Interviewer: The target is a DUF5615 domain-containing protein: MRILFDQGTPAPLRRSLTAHVVSTAYEQGWSTVTNGDLIRLAEQQGFELLITTDTNLRYQQNLQERTIAILVLSTTSWPRIRAAADQVVEVVADLSAGDYCELRIP

The starting binder is a nanobody: EVQLVESGGGLVQPGGSLTLSCAASGFIFVLMTMAWYRQAPGKKRELVAYIKGEIVLKYMKSVKGRFTISRDNAKNSVYLQMNSLRAEDTAVYYCAAIHDDSKSHYWGQGTLVTVSS

Folding the sequences together gives this model.
Amino acid sequence: MRILFDQGTPAPLRRSLTAHVVSTAYEQGWSTVTNGDLIRLAEQQGFELLITTDTNLRYQQNLQERTIAILVLSTTSWPRIRAAADQVVEVVADLSAGDYCELRIP
Amino acid sequence: EVQLVESGGGLVQPGGSLTLSCAASGFIFVLMTMAWYRQAPGKKRELVAYIKGEIVLKYMKSVKGRFTISRDNAKNSVYLQMNSLRAEDTAVYYCAAIHDDSKSHYWGQGTLVTVSS
């Protein structure tokens, strides 16, 4: 799967997603793009999954129009995300086009 | 004996909101994935959303951004908050409990939601 990380998603998480092609918003030159524009650009460039830490995304964006899958992580903390990396991998493997999933990391 | 009892269905206008509830008994609630399904007349039953533990919340494309699933383990209950309702959301809504290991499904009897002007 072609996966995009937003700016809030820790880049080291890509080490757990080696079965996929991971890019970051920084690598794409999209560091200052709002999440609405980020989602649109990601779809236009053929990304299949956006991983984001923006927990307000569901309230601020019209998700009904989007074909890209979205996974929201509940924290920006790399240590907490690292401890849950196996759950991230499992959830990513179960995602289909247009799915929306939240992962609440303790 | 396993029982799942849905409530909160009814008639609502397009753009309106409704909260469905499901009270569960007869099993260890915290060990089950809880889900909502729906079936419109002449259609196959389809998954709407599920909540695995208190950690994984997943929504199907047709309802994402409009519906919210939640659970209250102290009350052995699962909820579906439905906002921005559309005519296409008209269906019988079923509560389901899914045993993670066996994949066995337990079903409620359903509650009718009608979205009509």
């Amino acid at each position: 799967m072609r996966i995009l990380f937003d700016q809030g998603t820790p880049a080291p998480l890509r080490r757990s997603l080696t079965a996929h092609v991971v890019s970051t918003a920084y690598e794409q030159g999209w560091s200052t793009v709002t999440n609405g524009d980020l989602i649109r650009l990601a779809e236009q460039q053929g990304f299949e999954l956006l991983i984001t830490t923006d927990t307000n995304l569901r309230y601020q964006q019209n998700l009904q129009e989007r074909t890209i899958a979205i996974l929201v992580l509940s924290t920006t903390s790399w240590p907490r995300i690292r401890a849950a990396a196996d759950q991230v991998v499992e959830v990513v493997a179960d995602l289909s086009a247009g799915d929306y999933c939240e992962l609440r990391i303790p | 004996e396993v029982q799942l009892v849905e409530s909160g269905g009814g008639l609502v206008q397009p753009g309106g909101s409704l909260t469905l509830s499901c009270a569960a008994s007869g099993f260890i609630f915290v060990l089950m994935t809880m889900a909502w399904y729906r079936q419109a007349p002449g259609k196959k039953r389809e998954l709407v959303a599920y909540i695995k533990g208190e950690i994984v919340l997943k929504y199907m494309k047709s309802v994402k951004g409009r519906f919210t699933i939640s659970r209250d383990n102290a009350k052995n209950s699962v909820y579906l908050q439905m906002n921005s309702l559309r005519a296409e959301d008209t269906a019988v809504y079923y509560c389901a409990a899914i045993h993670d290991d066996s994949k066995s499904h337990y079903w409620g009897q359903g509650t009718l939601v009608t979205v009509s002007s």

How does it sit?

Designer: Its CDR2 runs alongside a target strand, with binder Ile55, Leu57 and Tyr59 making backbone hydrogen bonds to target Arg104, Glu102 and Tyr100. Binder Lys58 forms salt bridges with target Asp94 and Asp99, while framework residues meet the region around target Arg58 and Leu63. All structures and effects on binding here are computed, not measured. Numbering runs sequentially along each chain, without an antibody scheme.

Interviewer: The first round puts p.Val56Ile and p.Leu57Phe into the binder. Val56 rests against target Val91, and Leu57 against target Arg104. Worth it?

Designer: Probably, yes. A large gain in binding is predicted, and both carry forward. Ile56 reaches target Gln87 and Leu103 as well as Val91, and Phe57 keeps leucine's contacts, although binder Tyr50 and Lys58 let go of target Asp94. Fuller packing and a ring against arginine may both help, but their shares cannot be separated.

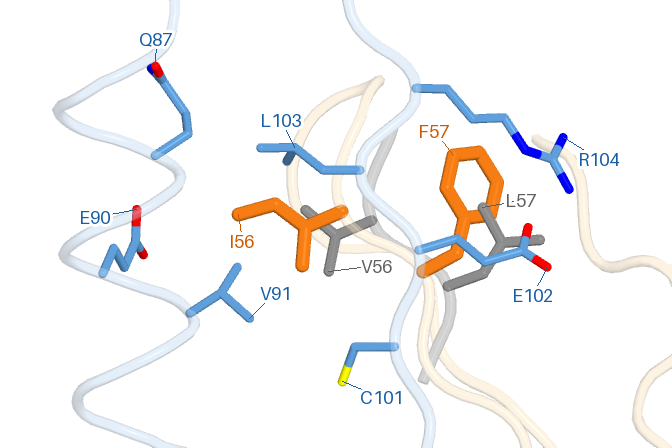
Mutations p.Val56Ile and p.Leu57Phe near target Gln87, Val91, Leu103 and Arg104, with old side chains gray, new ones orange and target residues blue. Throughout, dashed lines are the polar contacts of just the one model drawn; the discussion ignores those that don't recur across predictions.

Interviewer: Binder Lys52 forms a salt bridge with target Glu90. Briefly, how does p.Lys52Asn change binding?

Designer: It sharply erodes predicted binding, so lysine stays. The variant has no reliable placement on the target. Asparagine is shorter and neutral, so losing the charge pair is a likely cause.

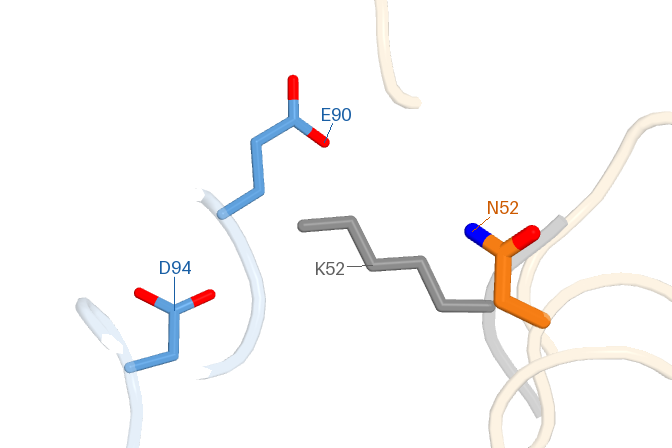
Mutation p.Lys52Asn near target Glu90 and Asp94.

Interviewer: Take p.Ile55Pro, p.Ile56Lys, p.Phe57Tyr and p.Lys58Arg. The old residues touch target Gln87, Val91 and much of the stretch from Asp99 to Arg104. Is binding unchanged?

Designer: No, it is predicted to fall steeply, and the set is dropped. How this variant sits is uncertain. Proline lacks the backbone NH used in strand pairing, and lysine brings charge to a greasy patch, but no single mutation can be blamed.

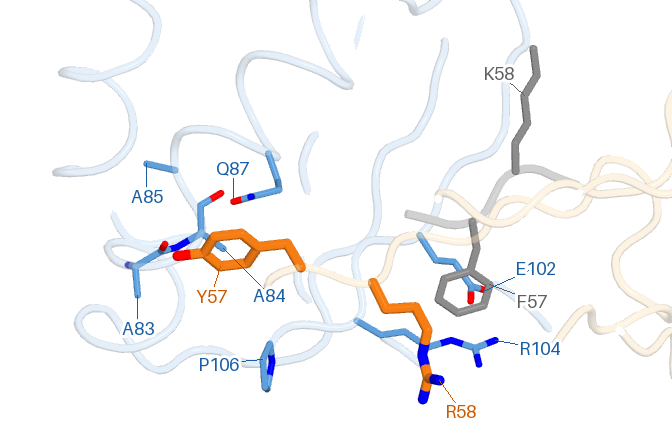
Mutations p.Phe57Tyr and p.Lys58Arg, laid onto the earlier pose, with target Gln87, Glu102 and Arg104.

Interviewer: Binder Ile55 lies against target Gln87, Leu103 and Arg104, and binder Tyr59 against target Tyr100. Is a variant with p.Ile55Lys and p.Tyr59Gln worse than the best design so far?

Designer: Yes, it is predicted to be much worse, and neither is kept. No dependable arrangement emerges. Lysine might repel target Arg104, while glutamine gives up an aromatic contact.

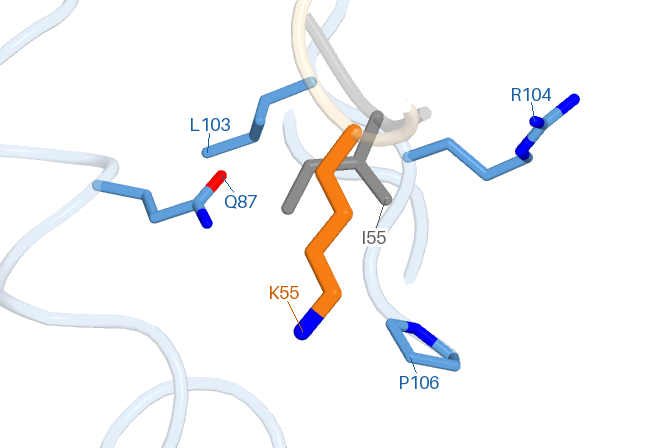
Mutation p.Ile55Lys near target Gln87, Leu103 and Arg104.

Interviewer: That same isoleucine, touching target Gln87, Leu103 and Arg104, changes alone in p.Ile55Val. Is that a gain in affinity?

Designer: No, predicted affinity falls, and valine is set aside. It keeps the backbone bond and touches target Leu103, but no longer packs against target Gln87 or Arg104. Binder Ile56 also loses target Gln87. Valine probably has too little reach.

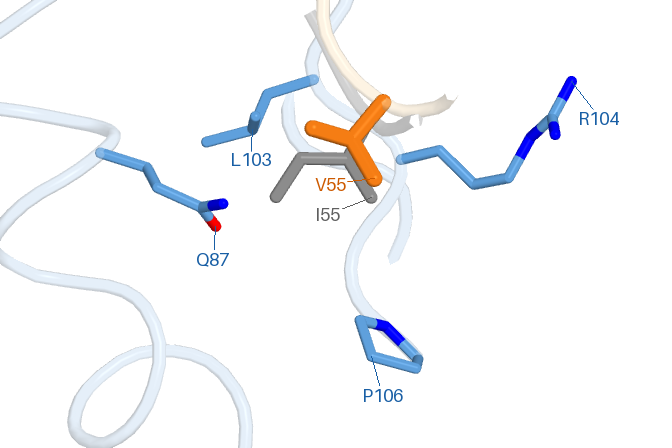
Mutation p.Ile55Val near target Gln87, Leu103 and Arg104.

Interviewer: Starting from those same isoleucine contacts, is p.Ile55Asn worth making?

Designer: Probably, yes. Binding is predicted to improve, and Asn55 carries forward. It keeps the backbone pairing and packing with target Arg104, and adds hydrogen bonds to that residue's backbone and to target Gln87. These seem to outweigh its lost packing on target Leu103, and binder Ile56's on target Gln87. An amide can both donate and accept hydrogen bonds, which suits such polar neighbours.

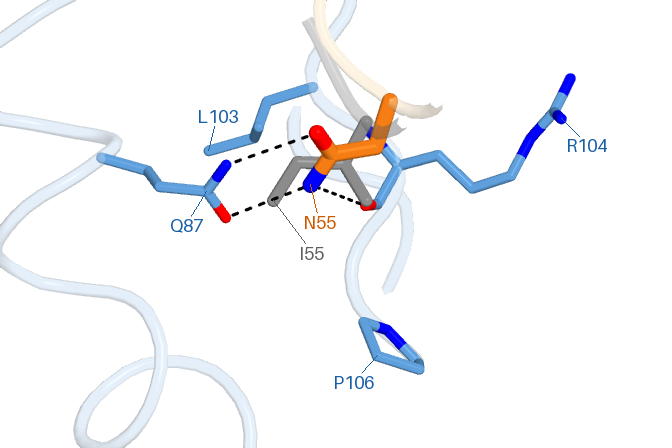
Mutation p.Ile55Asn near target Gln87, Leu103 and Arg104.

Interviewer: Next come p.Val30Ala, p.Tyr59Phe, p.Asp100Arg and p.His105Glu. Of these binder residues, only Tyr59 has a steady partner, target Tyr100. What happens to binding?

Designer: The set boosts predicted binding, and all four join the best design so far. Phe59 keeps the backbone bond and packing with target Tyr100, while binder Lys61 loses its contact there. The other three still make no lasting contact. The contacts do not explain this gain.

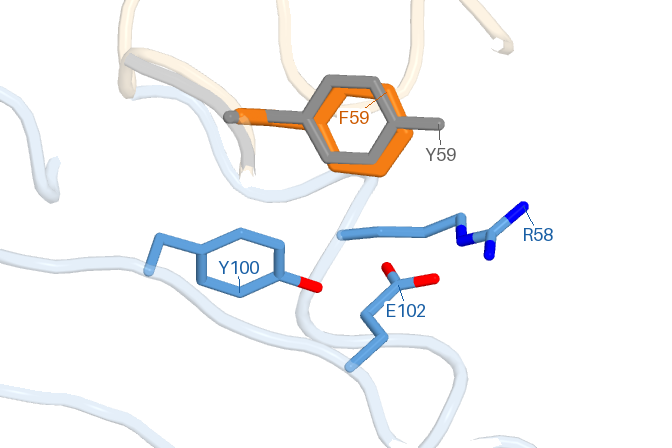
Mutation p.Tyr59Phe near target Arg58, Tyr100 and Glu102.

Interviewer: Consider p.Asn55Val, p.Ile56Met, p.Phe57Tyr and p.Lys58His, at positions whose target partners include Gln87, Val91, Arg104 and Asp99, respectively. Does binding stay the same?

Designer: No, a large drop is predicted, and all are discarded. The variant cannot be placed with confidence. Valine cannot make asparagine's side-chain hydrogen bonds, and mostly neutral histidine is a poor substitute in a salt bridge, so either could contribute.

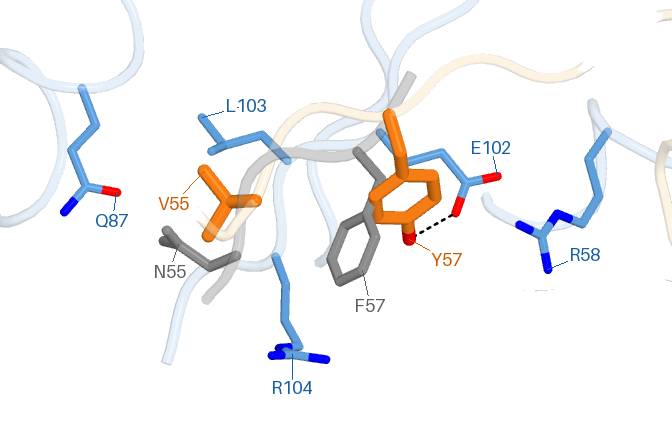
Mutations p.Asn55Val and p.Phe57Tyr with target Gln87, Glu102 and Arg104.

Interviewer: Binder Ile28 has no steady contact, while binder Phe57 pairs with target Glu102 and leans on target Arg104. Do p.Ile28Thr and p.Phe57Leu make a worse binder than the best design so far?

Designer: Yes, it is predicted to be worse, so neither stays. Leu57 keeps the same partners. Target Asp94 trades binder Lys52 for binder Tyr50 and Lys58, and that last lysine leaves target Cys101. Losing the ring's broad face may matter, though the change at 28 cannot be excluded.

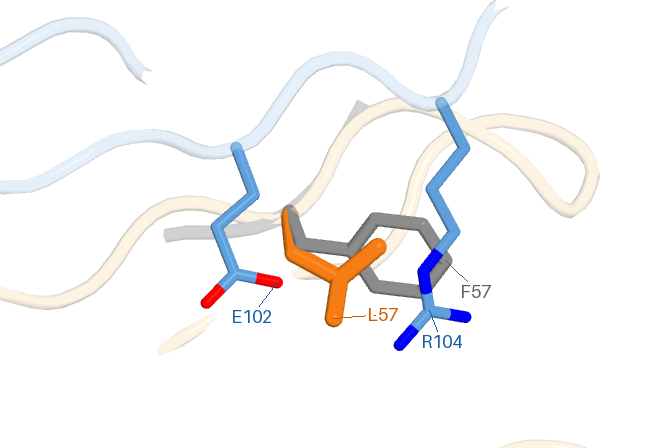
Mutation p.Phe57Leu near target Glu102 and Arg104.

Interviewer: Now p.Glu54Gln, p.Asn55Thr, p.Ile56Phe and p.Phe57Glu. Binder Glu54 only grazes target Arg104, and the others engage target Gln87, Val91, Glu102 and Arg104. Does affinity improve?

Designer: No, computed affinity is greatly reduced, and the set is left behind. With no trustworthy structure, the reasons are guesses: phenylalanine may crowd target Val91, and glutamate may repel target Glu102.

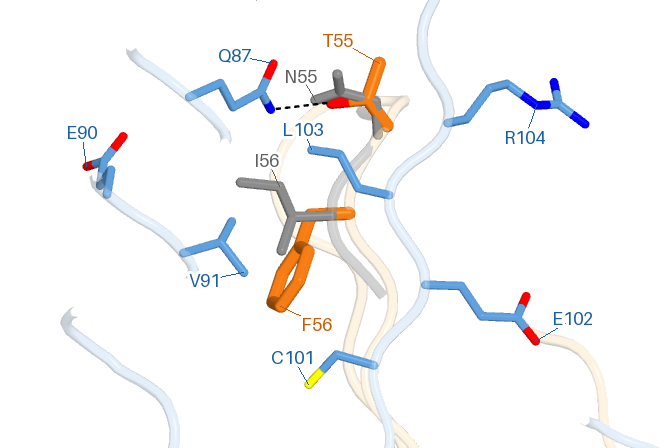
Mutations p.Asn55Thr and p.Ile56Phe with target Gln87, Val91 and Arg104.

Interviewer: What about p.Phe57Asp alone, replacing the ring that lies against target Arg104? Worth it?

Designer: Probably not; binding is predicted to fall a long way, so phenylalanine stays. Asp57 keeps the backbone bond and even forms a salt bridge with target Arg104, but it sits close to the negative charge of target Glu102. Binder Lys52 also loses target Asp94. Repulsion and lost packing probably cost more than the new bridge returns.

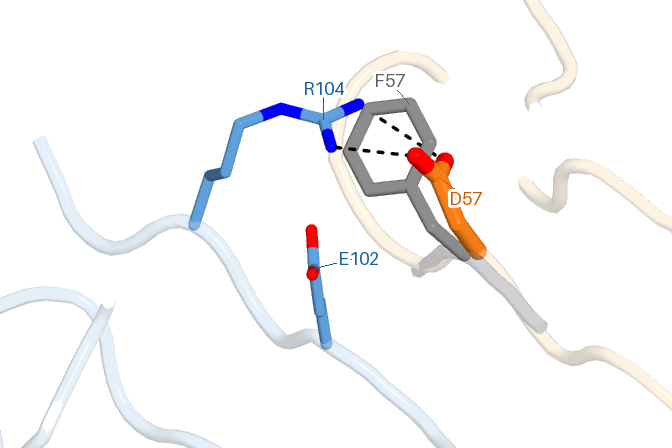
Mutation p.Phe57Asp near target Glu102 and Arg104.

Interviewer: This round combines p.Leu31Glu, p.Met32Tyr, p.Asn55Asp and p.Ser104Leu. Only Asn55 has steady contacts, with target Gln87 and Arg104. How does binding respond?

Designer: It is expected to weaken greatly, and none is kept. Asp55 retains only the backbone pairing, and the other three still have no steady partner. Aspartate resembles asparagine in shape, but its charged side chain cannot donate a hydrogen bond. That is a plausible cause, although this round does not isolate it.

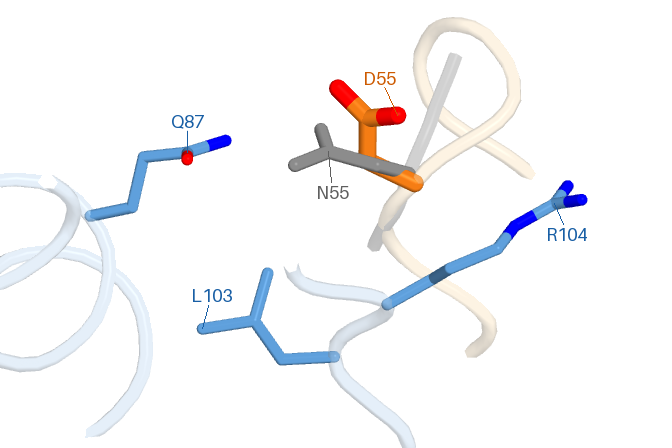
Mutation p.Asn55Asp near target Gln87, Leu103 and Arg104.

Interviewer: Then p.Lys52Glu, p.Glu54Arg, p.Asn55Tyr and p.Phe57Thr. Binder Lys52 now bridges target Glu90 and Asp94, and the rest gather around target Arg104. Is binding left as it is?

Designer: No, predicted binding drops sharply, so the best design so far stands. There is no convincing bound structure. Glutamate at 52 would face two acids, and both the amide at 55 and the ring at 57 are gone, so several losses may add up.

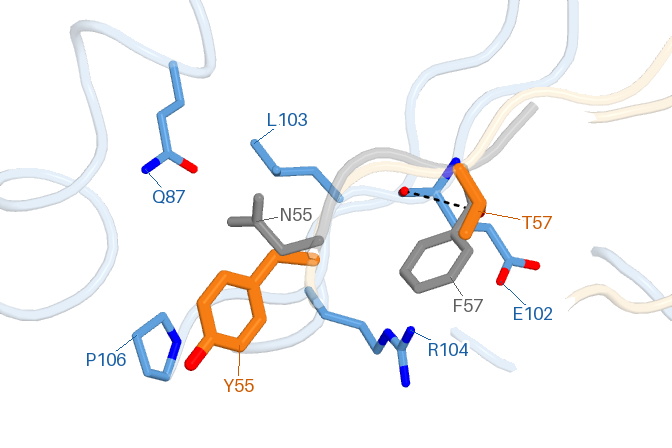
Mutations p.Asn55Tyr and p.Phe57Thr with target Gln87, Glu102 and Arg104.

Interviewer: Binder Phe59 pairs with and rests against target Tyr100. Is the p.Phe59Met variant worse than the best design so far?

Designer: Yes, far worse in the prediction, and Phe59 remains. Methionine keeps both contacts, but binder Lys52 loses target Asp94, and the contacts of framework Lys61 and Lys64 shift. A flexible chain may support target Tyr100 less well than a flat ring does.

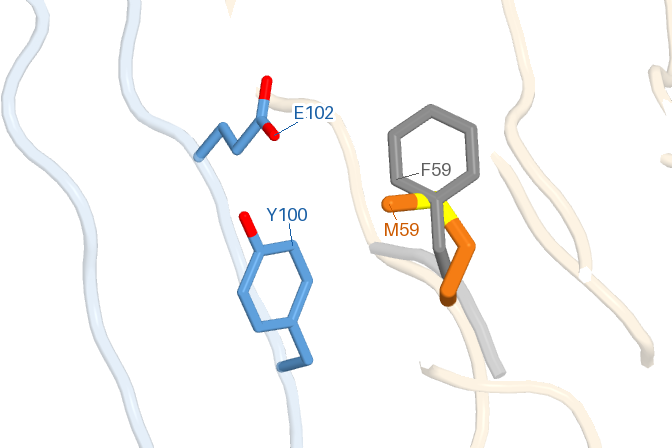
Mutation p.Phe59Met near target Tyr100 and Glu102.

Interviewer: Binder Glu54 brushes target Arg104, and binder Phe57 lies against it. Do p.Glu54Arg and p.Phe57Ile raise affinity?

Designer: No, modelled affinity falls substantially, and both are dropped. Arg54 hardly touches target Arg104 either, while Ile57 keeps its backbone bond but loses the packing on that arginine. This fits a preference for phenylalanine, though the added positive charge could also hurt.

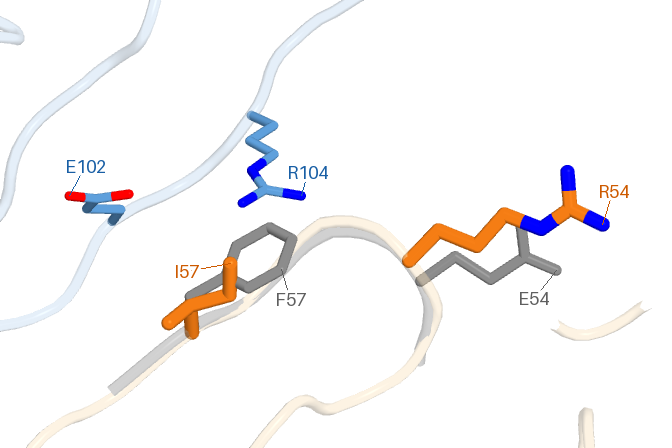
Mutations p.Phe57Ile and p.Glu54Arg near target Glu102 and Arg104.

Interviewer: Consider p.Phe57Pro, p.Phe59Tyr, p.Asp101Ala and p.Lys103Arg. The phenylalanines pair with target Glu102 and Tyr100, and the two CDR3 residues have no steady contact. Worth making?

Designer: Probably not; a large loss of binding is predicted, and none carries forward. The variant's position on the target is unresolved. Proline is the natural suspect, since it removes both the aromatic ring and a backbone NH within the paired strand, but it is not tested alone.

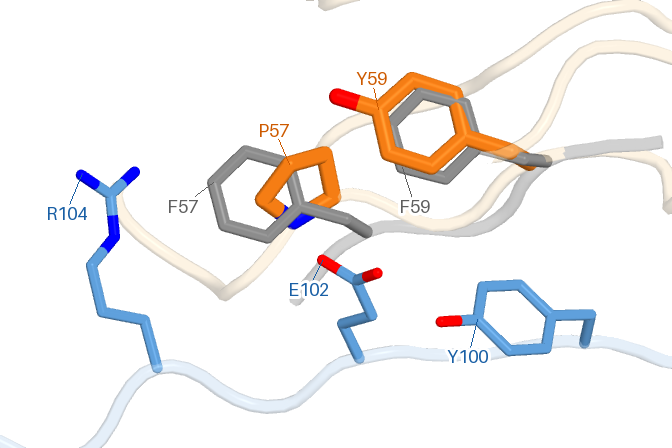
Mutations p.Phe57Pro and p.Phe59Tyr, laid onto the earlier pose, with target Tyr100, Glu102 and Arg104.

Interviewer: Which design comes out best overall?

Designer: The one from round seven, with a confidently modelled interface and far better predicted binding than the start. It carries p.Val30Ala, p.Ile55Asn, p.Val56Ile, p.Leu57Phe, p.Tyr59Phe, p.Asp100Arg and p.His105Glu.

Its sequence is: EVQLVESGGGLVQPGGSLTLSCAASGFIFALMTMAWYRQAPGKKRELVAYIKGENIFKFMKSVKGRFTISRDNAKNSVYLQMNSLRAEDTAVYYCAAIHRDSKSEYWGQGTLVTVSS

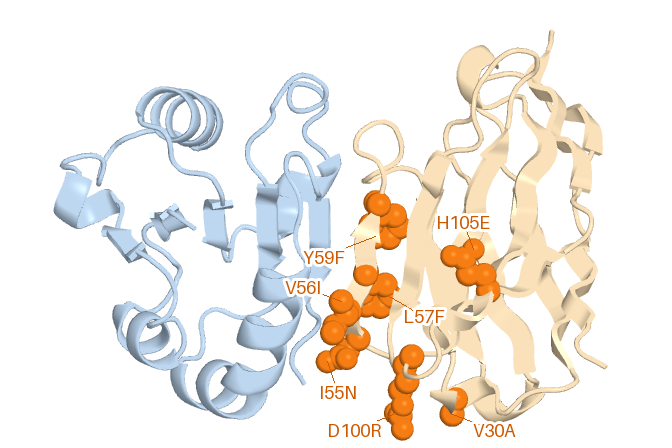
The whole final complex, with the target pale blue, the binder pale orange and side chains that differ from the start as orange spheres.

Interviewer: So what does this target want from a binder?

Designer: The predictions favor a CDR2 strand whose positions 55, 57 and 59 pair with the backbone of target Arg104, Glu102 and Tyr100. At binder position 55 they favor asparagine, hydrogen bonding to target Gln87 and the backbone of target Arg104. They also favor phenylalanine at 57 against that arginine, and an aromatic ring at 59 against target Tyr100. Isoleucine at 56 covers target Val91, though it is never tested alone.

Around that strand, the favored design sets binder Lys52 against target Glu90 and Asp94, and binder Lys58 against target Asp99, while framework Lys61 and Lys64 hydrogen bond to the target's backbone. The predictions argue against removing the positive charge at 52, or placing valine at 55, aspartate at 57 or methionine at 59. Less directly, they discourage proline in the paired strand and rewriting much of CDR2 at once.